Ribosome-binding factor A from the Parcubacteria group presents a chemically mixed surface. Aliphatic and aromatic side chains lie among the hydroxyl groups and exposed backbone of its strands, while the flanking helices combine leucines with charged residues. A small helical binder must cover the nonpolar parts while compensating the polar groups it takes out of water.

The target sequence is: MSNRVVPQDGIPLRGKKVNSLLEREISKIILRDLAFSPEILVTLTRVEATSNLIEAKVYISVYPEKKSDEVIKNLNREVHDIQKKINKLLRMRPVPRIRFVKDEIISHAGKIEQLLSQLKKDEK

The starting design, a three-helix minibinder of 83 residues, is: SEQHRRVLEKFQEIFKSYLKEFPSKSDEEVKQLAKDFYNDLLKLFKDNGFEDAEEIADHLFIFFVANGERLKAEKEAEEAAAQ

Predicted structure:
Amino acid sequence: MSNRVVPQDGIPLRGKKVNSLLEREISKIILRDLAFSPEILVTLTRVEATSNLIEAKVYISVYPEKKSDEVIKNLNREVHDIQKKINKLLRMRPVPRIRFVKDEIISHAGKIEQLLSQLKKDEK
Amino acid sequence: SEQHRRVLEKFQEIFKSYLKEFPSKSDEEVKQLAKDFYNDLLKLFKDNGFEDAEEIADHLFIFFVANGERLKAEKEAEEAAAQ
């Protein structure tokens, strides 16, 4: 019944559904359409769209780490072309403007743990 | 190369599958989940001839645990705010 006449495609999406959809489609574009050296592994780890869906950060992990800044810069140099492909795939809504950022979650997780530890010592 | 692309596709499937389960796991269950993820990753890269399979698996394991812990913390915060 839910799929009979009006496809779920193109119905306005909320934040978590938009993030998941972008993760899937951007991952395909990166794997299929972009050439990286064989020794470089590029992985999309998450997408974080703003609540108003105007912008989205695309978090990228790069192995080896020393190539990370170069890969991120190159991805952002090509972002306009990647955005065009995504916009065609998501026909019913404006797609958030994406940008690629280095996934520094380890640094933030460590900082969060350190901050919590410090706050507990300070009687916060 | 085509081999590397297929390996990365398989990695993405493993990563997403394990990461979906992470927020619902207790601290002890997370240890087993992470161990299973690492072993699947190591096997994937070794079976496909990556000479640095352990280094790659170590790198990706770190991102897996860090992202999983973030998702778990976000879920707990959402549940606390709803109460």

Every structure and outcome here is computed, and none rests on a binding measurement.

The first mutant changes Arg5 to Met in the binder's first helix. As I read the prediction, this is a non-event for binding. Arg5 lies against target Leu31 and hydrogen-bonds to its backbone, whereas methionine only grazes target Leu31 and Arg32. Elsewhere, binder Leu60 gains contact with target Leu41. The hydrogen bond appears dispensable, but the starting design stays.

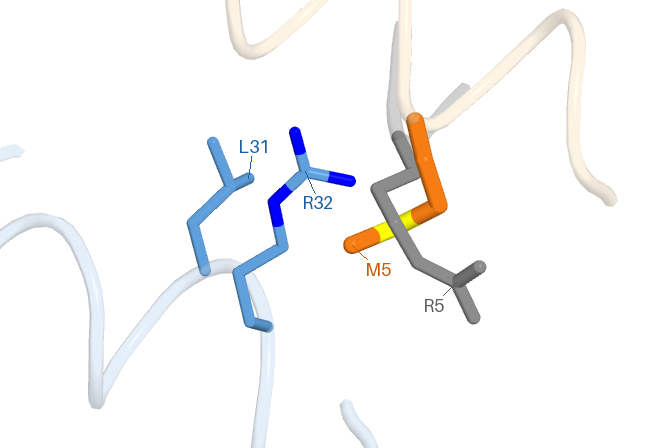
Arg5 to Met beside target Leu31 and Arg32, with the old binder overlaid on the new pose, the old side chain gray, the new one orange and target residues blue. Dashes in these pictures mark polar contacts in a single prediction; the text goes by what most predictions agree on, which may be fewer bonds.

The next mutant combines Arg5 to Phe with Ala66 to Val and Arg70 to Gln in the third helix. The model reports impaired binding to the target. The original residues touch target Leu31, Ile105 and Arg46, respectively. The mutant cannot be placed reliably on the target, so no new contacts are available to explain the loss. It is set aside.

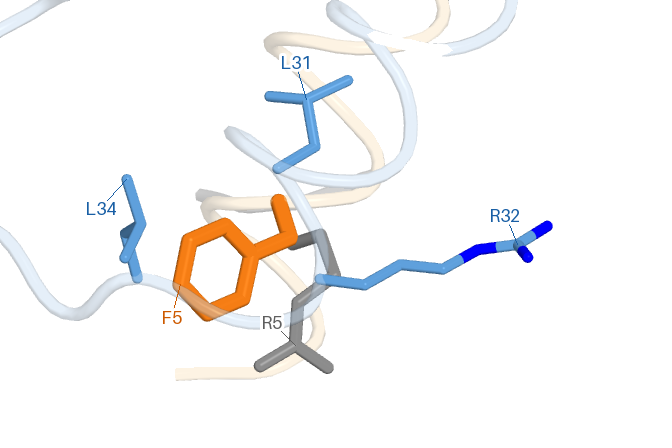
Arg5 to Phe, overlaid on the earlier design's pose, near target Leu31, Arg32 and Leu34.

Leu60 to Phe alters the third helix, and predicted binding afterward is greatly improved. Leucine only brushes target Thr43, while phenylalanine rests against target Leu41, Thr43, Ser61 and Tyr63. The broad ring probably fills space over the strands that leucine leaves open. Binder His4 also gains hydrogen bonds to the backbone of target Pro38 and Ile40. This mutant becomes the best design so far.

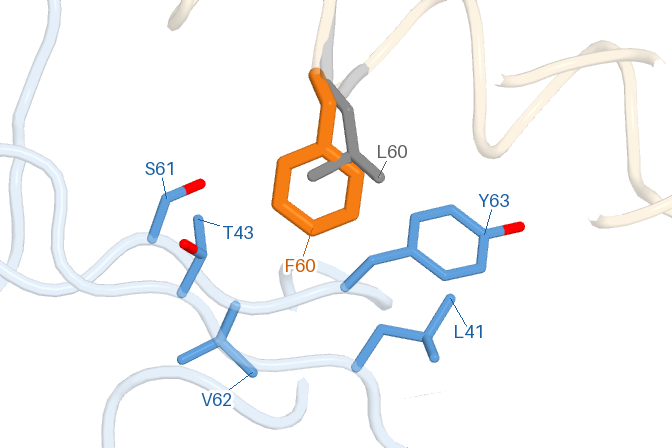
Leu60 to Phe, with the old binder overlaid on the new pose, among target Leu41, Thr43, Ser61 and Tyr63.

Asp52 to Asn, in the loop before the third helix, would seem to leave predicted affinity about where it was. Aspartate contacts target Tyr63 and hydrogen-bonds to it, while the neutral amide hardly reaches it. Neither that bond nor the charge appears essential, and the change is not kept.

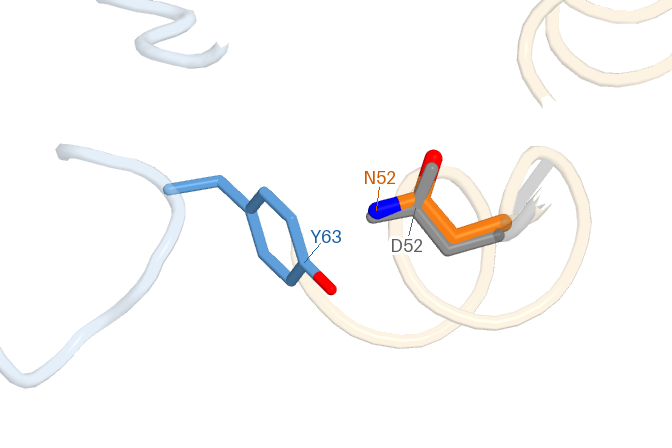
Asp52 to Asn beside target Tyr63.

Under Asn39 to Arg, Phe60 to Trp and Phe63 to Val together, modelled binding is impaired. In the second helix, the hydrogen bond from Asn39 to target Glu123 disappears. Trp60 keeps the partners of the smaller ring and adds target Val62. One turn along, Phe63 covers target Ser61, Asp103 and Ile105, but valine reaches only the serine. Lost coverage or crowding by the indole could each contribute, and none of the changes is retained.

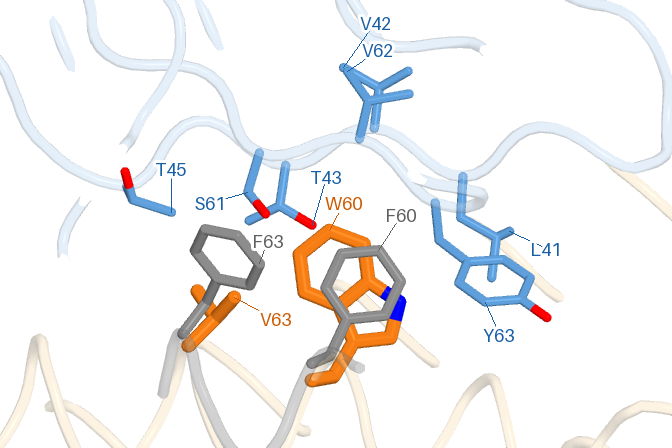
Phe60 to Trp and Phe63 to Val over target Leu41, Thr43, Ser61, Val62 and Tyr63.

Another mutant reworks the third helix with Phe60 to Tyr, Phe63 to Asn, Asn67 to Trp and Arg70 to Gln. The way I see it, this is a large predicted loss for binding. Tyr60 adds hydrogen bonds to target Thr43 and the backbone of target Leu41 and Ser61. Asn63 bonds to target Asp103 where a ring lay before, Trp67 keeps the bond to that aspartate while spreading over its neighbors, and Gln70 removes a like-charge encounter with target Arg46.

These attractive-looking contacts do not explain the result. Burying polar groups may cost more in lost hydration than the new bonds repay, and binder His4 and Gln12 lose bonds to the backbone of target Ile40 and Val42. The best design so far is unchanged.

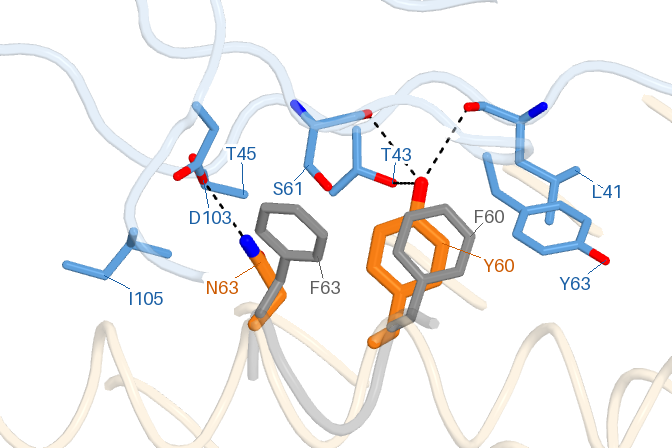
Phe60 to Tyr and Phe63 to Asn near target Leu41, Thr43, Ser61 and Asp103.

For Phe63 to Ile alone, the model output is impaired binding. Isoleucine keeps contact with target Ser61 but gives up target Asp103 and Ile105. Both side chains are hydrophobic, so the ring's reach and flat shape are the likely advantage in this setting. The binder keeps Phe63.

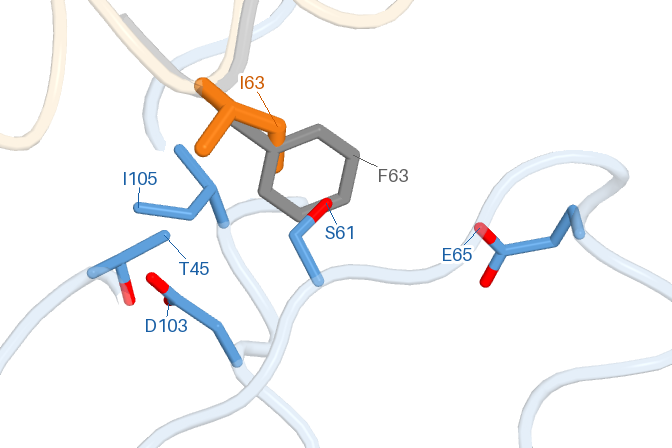
Phe63 to Ile near target Ser61, Asp103 and Ile105.

After Phe22 to Tyr, Asp52 to Asn, Ile62 to Lys and Phe63 to Val, binding is tentatively predicted to improve. Binder position 22 has no lasting target contact either way, and Asn52 loosens the contact with target Tyr63. Lys62 lies against target Ile105 and Ile112 as isoleucine does, presumably through its methylene chain. Val63 loses target Asp103 but here touches both Ser61 and Ile105.

Farther off, binder His4 gains a bond to the backbone of target Ser37, and binder Leu8 meets target Phe36. No single change can take the credit, and the gain may come despite the valine. All four pass into the best design so far.

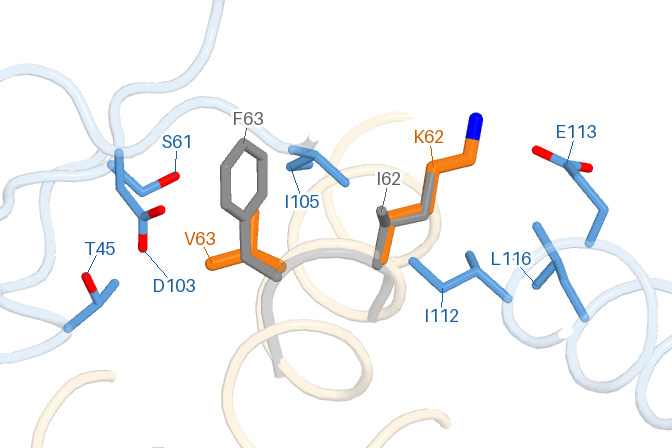
Phe63 to Val and Ile62 to Lys near target Ser61, Asp103, Ile105 and Ile112.

It would seem that Glu69 to Pro, in the third helix, leaves computed affinity much lower. Glutamate rests against target His108 and Lys111 and forms a salt bridge with the lysine, whereas proline holds neither. Proline also lacks the amide hydrogen that a helix needs, so distortion may compound the loss. The change is dropped.

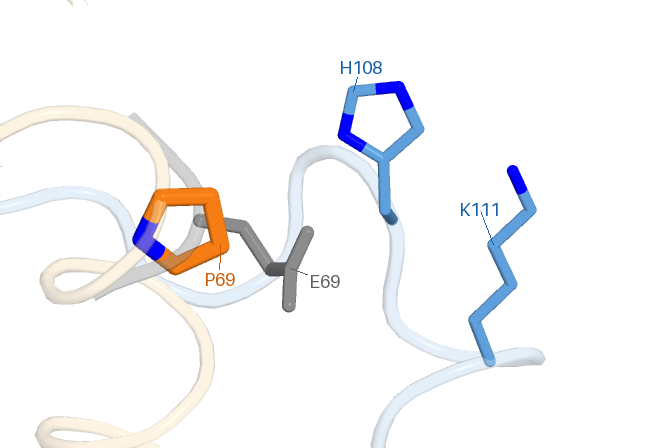
Glu69 to Pro opposite target His108 and Lys111.

With Leu8 to Ala, Glu9 to Met and Phe11 to Ala in the first helix, plus Val30 to Ala in the second, predicted binding is roughly preserved. The alanines largely surrender the contacts of Leu8 with target Leu31, Phe36 and Leu41, of Phe11 with target Val42 and Thr43, and the faint one of Val30 with target Leu115. Met9 keeps target Leu31 and adds Arg32, which binder Arg5 now also engages, while binder Phe15 meets target Thr43. These gains may offset the losses. The mutant is not carried forward.

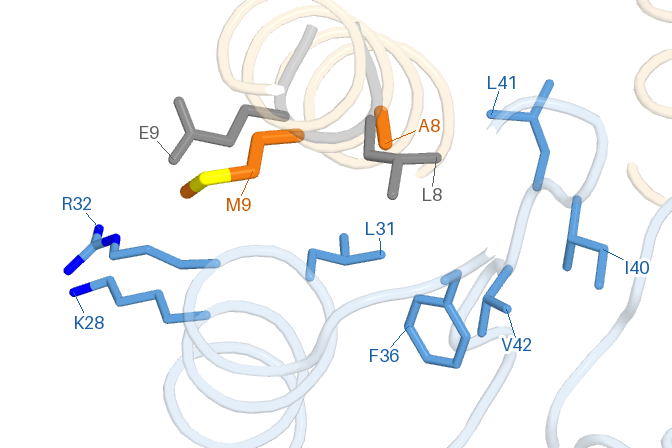
Leu8 to Ala and Glu9 to Met near target Leu31, Arg32, Phe36 and Leu41.

The next mutant joins Phe11 to Gln, His59 to Phe and Val63 to Phe. I read the prediction as a gain for binding. Gln11 replaces nonpolar contact with a hydrogen bond to target Thr43. In the third helix, Phe59 makes the opposite trade, giving up histidine's bonds to target Ser61 and the Val62 backbone to lie against target Val62, Tyr63 and Glu65. The restored Phe63 again spans target Ser61, Asp103 and Ile105. A benefit from that ring would agree with the isoleucine result, though the contributions are not separated here. All three changes enter the best design so far.

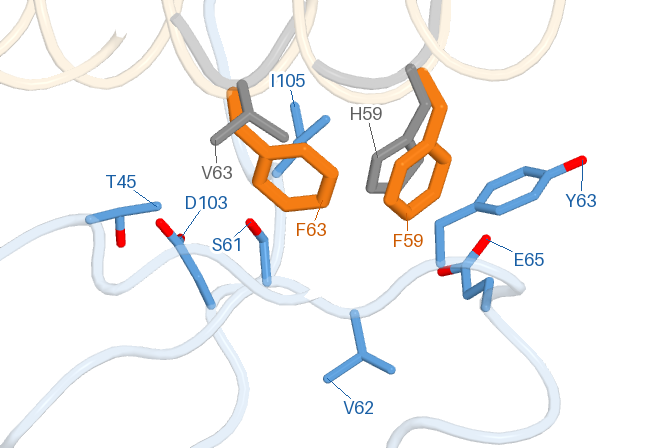
His59 to Phe and Val63 to Phe near target Ser61, Val62, Tyr63, Glu65, Asp103 and Ile105.

For Glu9 to Gln, in the first helix, the model returns essentially unaltered binding. Glutamate forms a salt bridge with target Arg32, while glutamine only skims that residue and target Leu31. The ion pair seems to be worth little, perhaps because water competes for both charges. Glu9 stays.

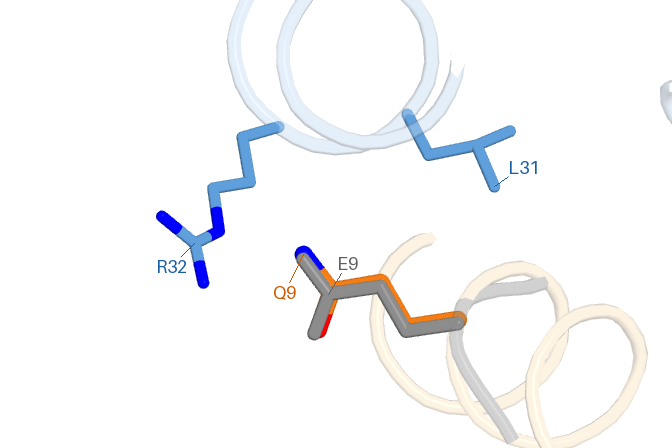
Glu9 to Gln beside target Leu31 and Arg32.

After Val7 to Trp, Glu69 to Asn and Glu78 to Ile, binding is expected to be reduced. In the first helix, Trp7 loses valine's marginal contact with target Leu41, and late in the third, Ile78 gains only a glancing one with target Lys16. Asn69 lets go of target His108 and Lys111, and the salt bridge from binder Asp27 to that lysine also disappears, although binder Lys62 gains one with target Glu113. Together with the proline result, this suggests that Glu69 helps secure this part of the target. The changes are discarded.

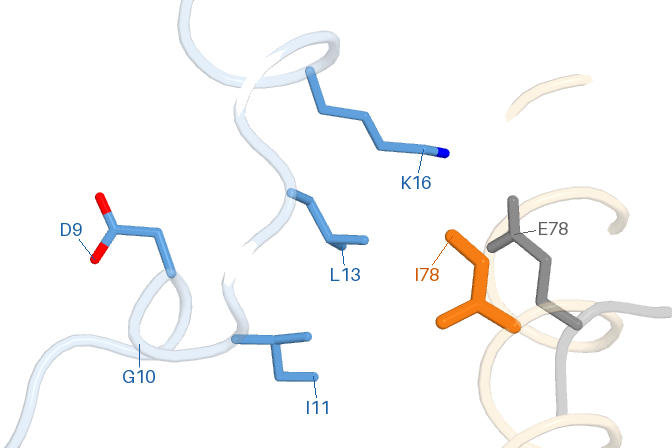
Glu78 to Ile near target Ile11, Leu13 and Lys16.

Glu9 to Arg appears to leave modelled affinity about where it was. The salt bridge to target Arg32 is lost, as is binder Arg5's contact with that residue, and the new arginine scarcely meets target Leu31. Tolerance of a reversed charge strengthens the inference that this ion pair matters little. The binder keeps Glu9.

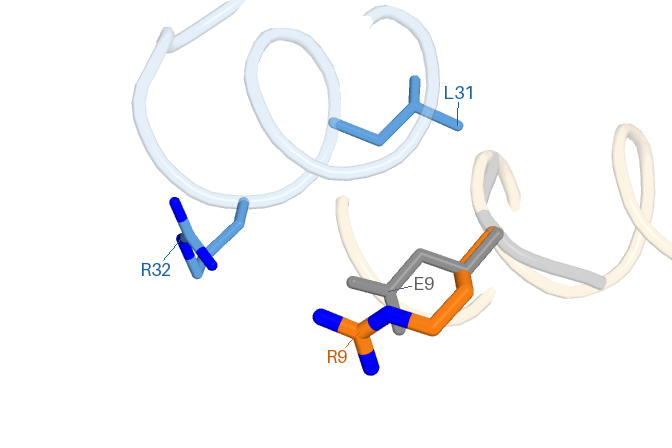
Glu9 to Arg beside target Leu31 and Arg32.

Under Leu8 to Trp, in the first helix, predicted binding is severely impaired. Leucine sits among target Leu31, Phe36 and Leu41. Tryptophan loses the last of these while reaching target Ile30 and Val42 and bonding to the valine's backbone. Binder Arg5 and Glu9 disengage from target Arg32, and binder Gln12 from target Ser27. Since alanine is tolerated here, at least alongside other changes, excess bulk displacing the helix is a plausible cause. Leu8 is retained.

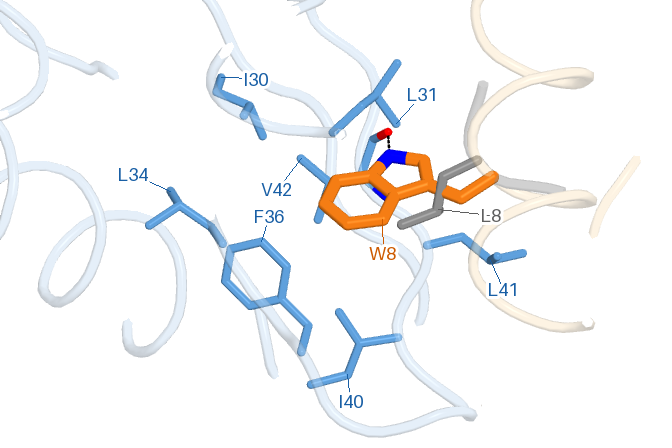
Leu8 to Trp among target Ile30, Leu31, Phe36, Leu41 and Val42.

A further mutant combines Glu9 to Tyr, Gln12 to Trp and Phe59 to Asn. As I see it, the computed result is a loss for binding. Tyr9 forfeits the salt bridge to target Arg32. Also in the first helix, Trp12 touches more of the target than glutamine does, but shifts a backbone hydrogen bond from target Leu44 to Val42. Asn59 keeps target Tyr63 and loses Val62 and Glu65. Given the tolerance at binder position 9, bulk at 12 or lost coverage at 59 is the likelier cause. The mutant is set aside.

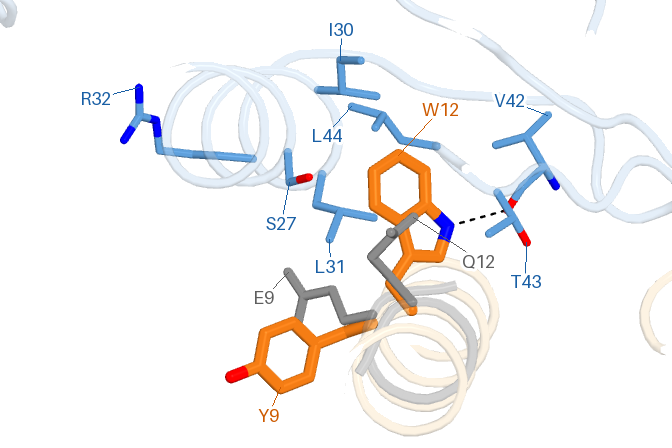
Gln12 to Trp and Glu9 to Tyr near target Ser27, Leu31, Arg32, Val42 and Leu44.

The best design overall carries Phe11 to Gln, Phe22 to Tyr, Asp52 to Asn, His59 to Phe, Leu60 to Phe and Ile62 to Lys. It is predicted to bind far better than the starting design, and its interface is modelled with confidence.

Its sequence is: SEQHRRVLEKQQEIFKSYLKEYPSKSDEEVKQLAKDFYNDLLKLFKDNGFENAEEIADFFFKFFVANGERLKAEKEAEEAAAQ

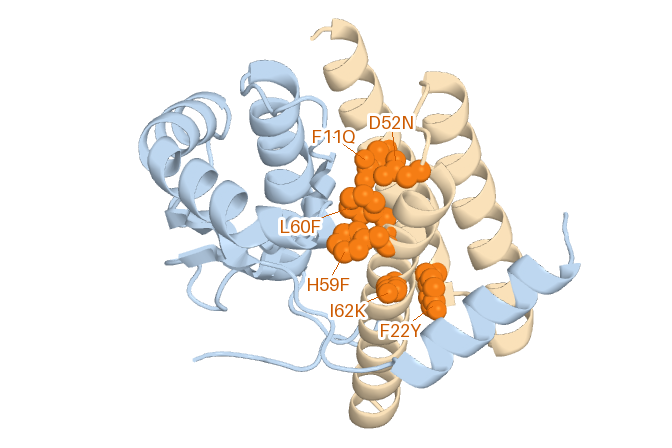
The whole final complex, with the target pale blue, the binder pale orange and side chains that differ from the start as orange spheres.

The predictions favor a binder that lays aromatic rings from its third helix across the target's strands. The clearest case is binder Phe60, over target Leu41, Thr43, Ser61 and Tyr63, followed by binder Phe63, which reaches target Asp103 and Ile105. Binder Phe59 and the hydrogen-bonding Gln11 are supported only in combination, as are Tyr22, Asn52 and Lys62.

On the flanks, the predictions favor a modest hydrophobic side chain at binder position 8, against target Leu31, Phe36 and Leu41, and glutamate at binder position 69, beside target His108 and Lys111. Binder His4 and Gln12 supply hydrogen bonds to the target backbone, while the charges at binder positions 5, 9 and 52 appear dispensable. Within the binder, the predictions disfavor tryptophan at 8, proline at 69, isoleucine at 63 and the combination that puts polar groups at 60 and 63 beside a bulky residue at 67, even though it adds hydrogen bonds of its own.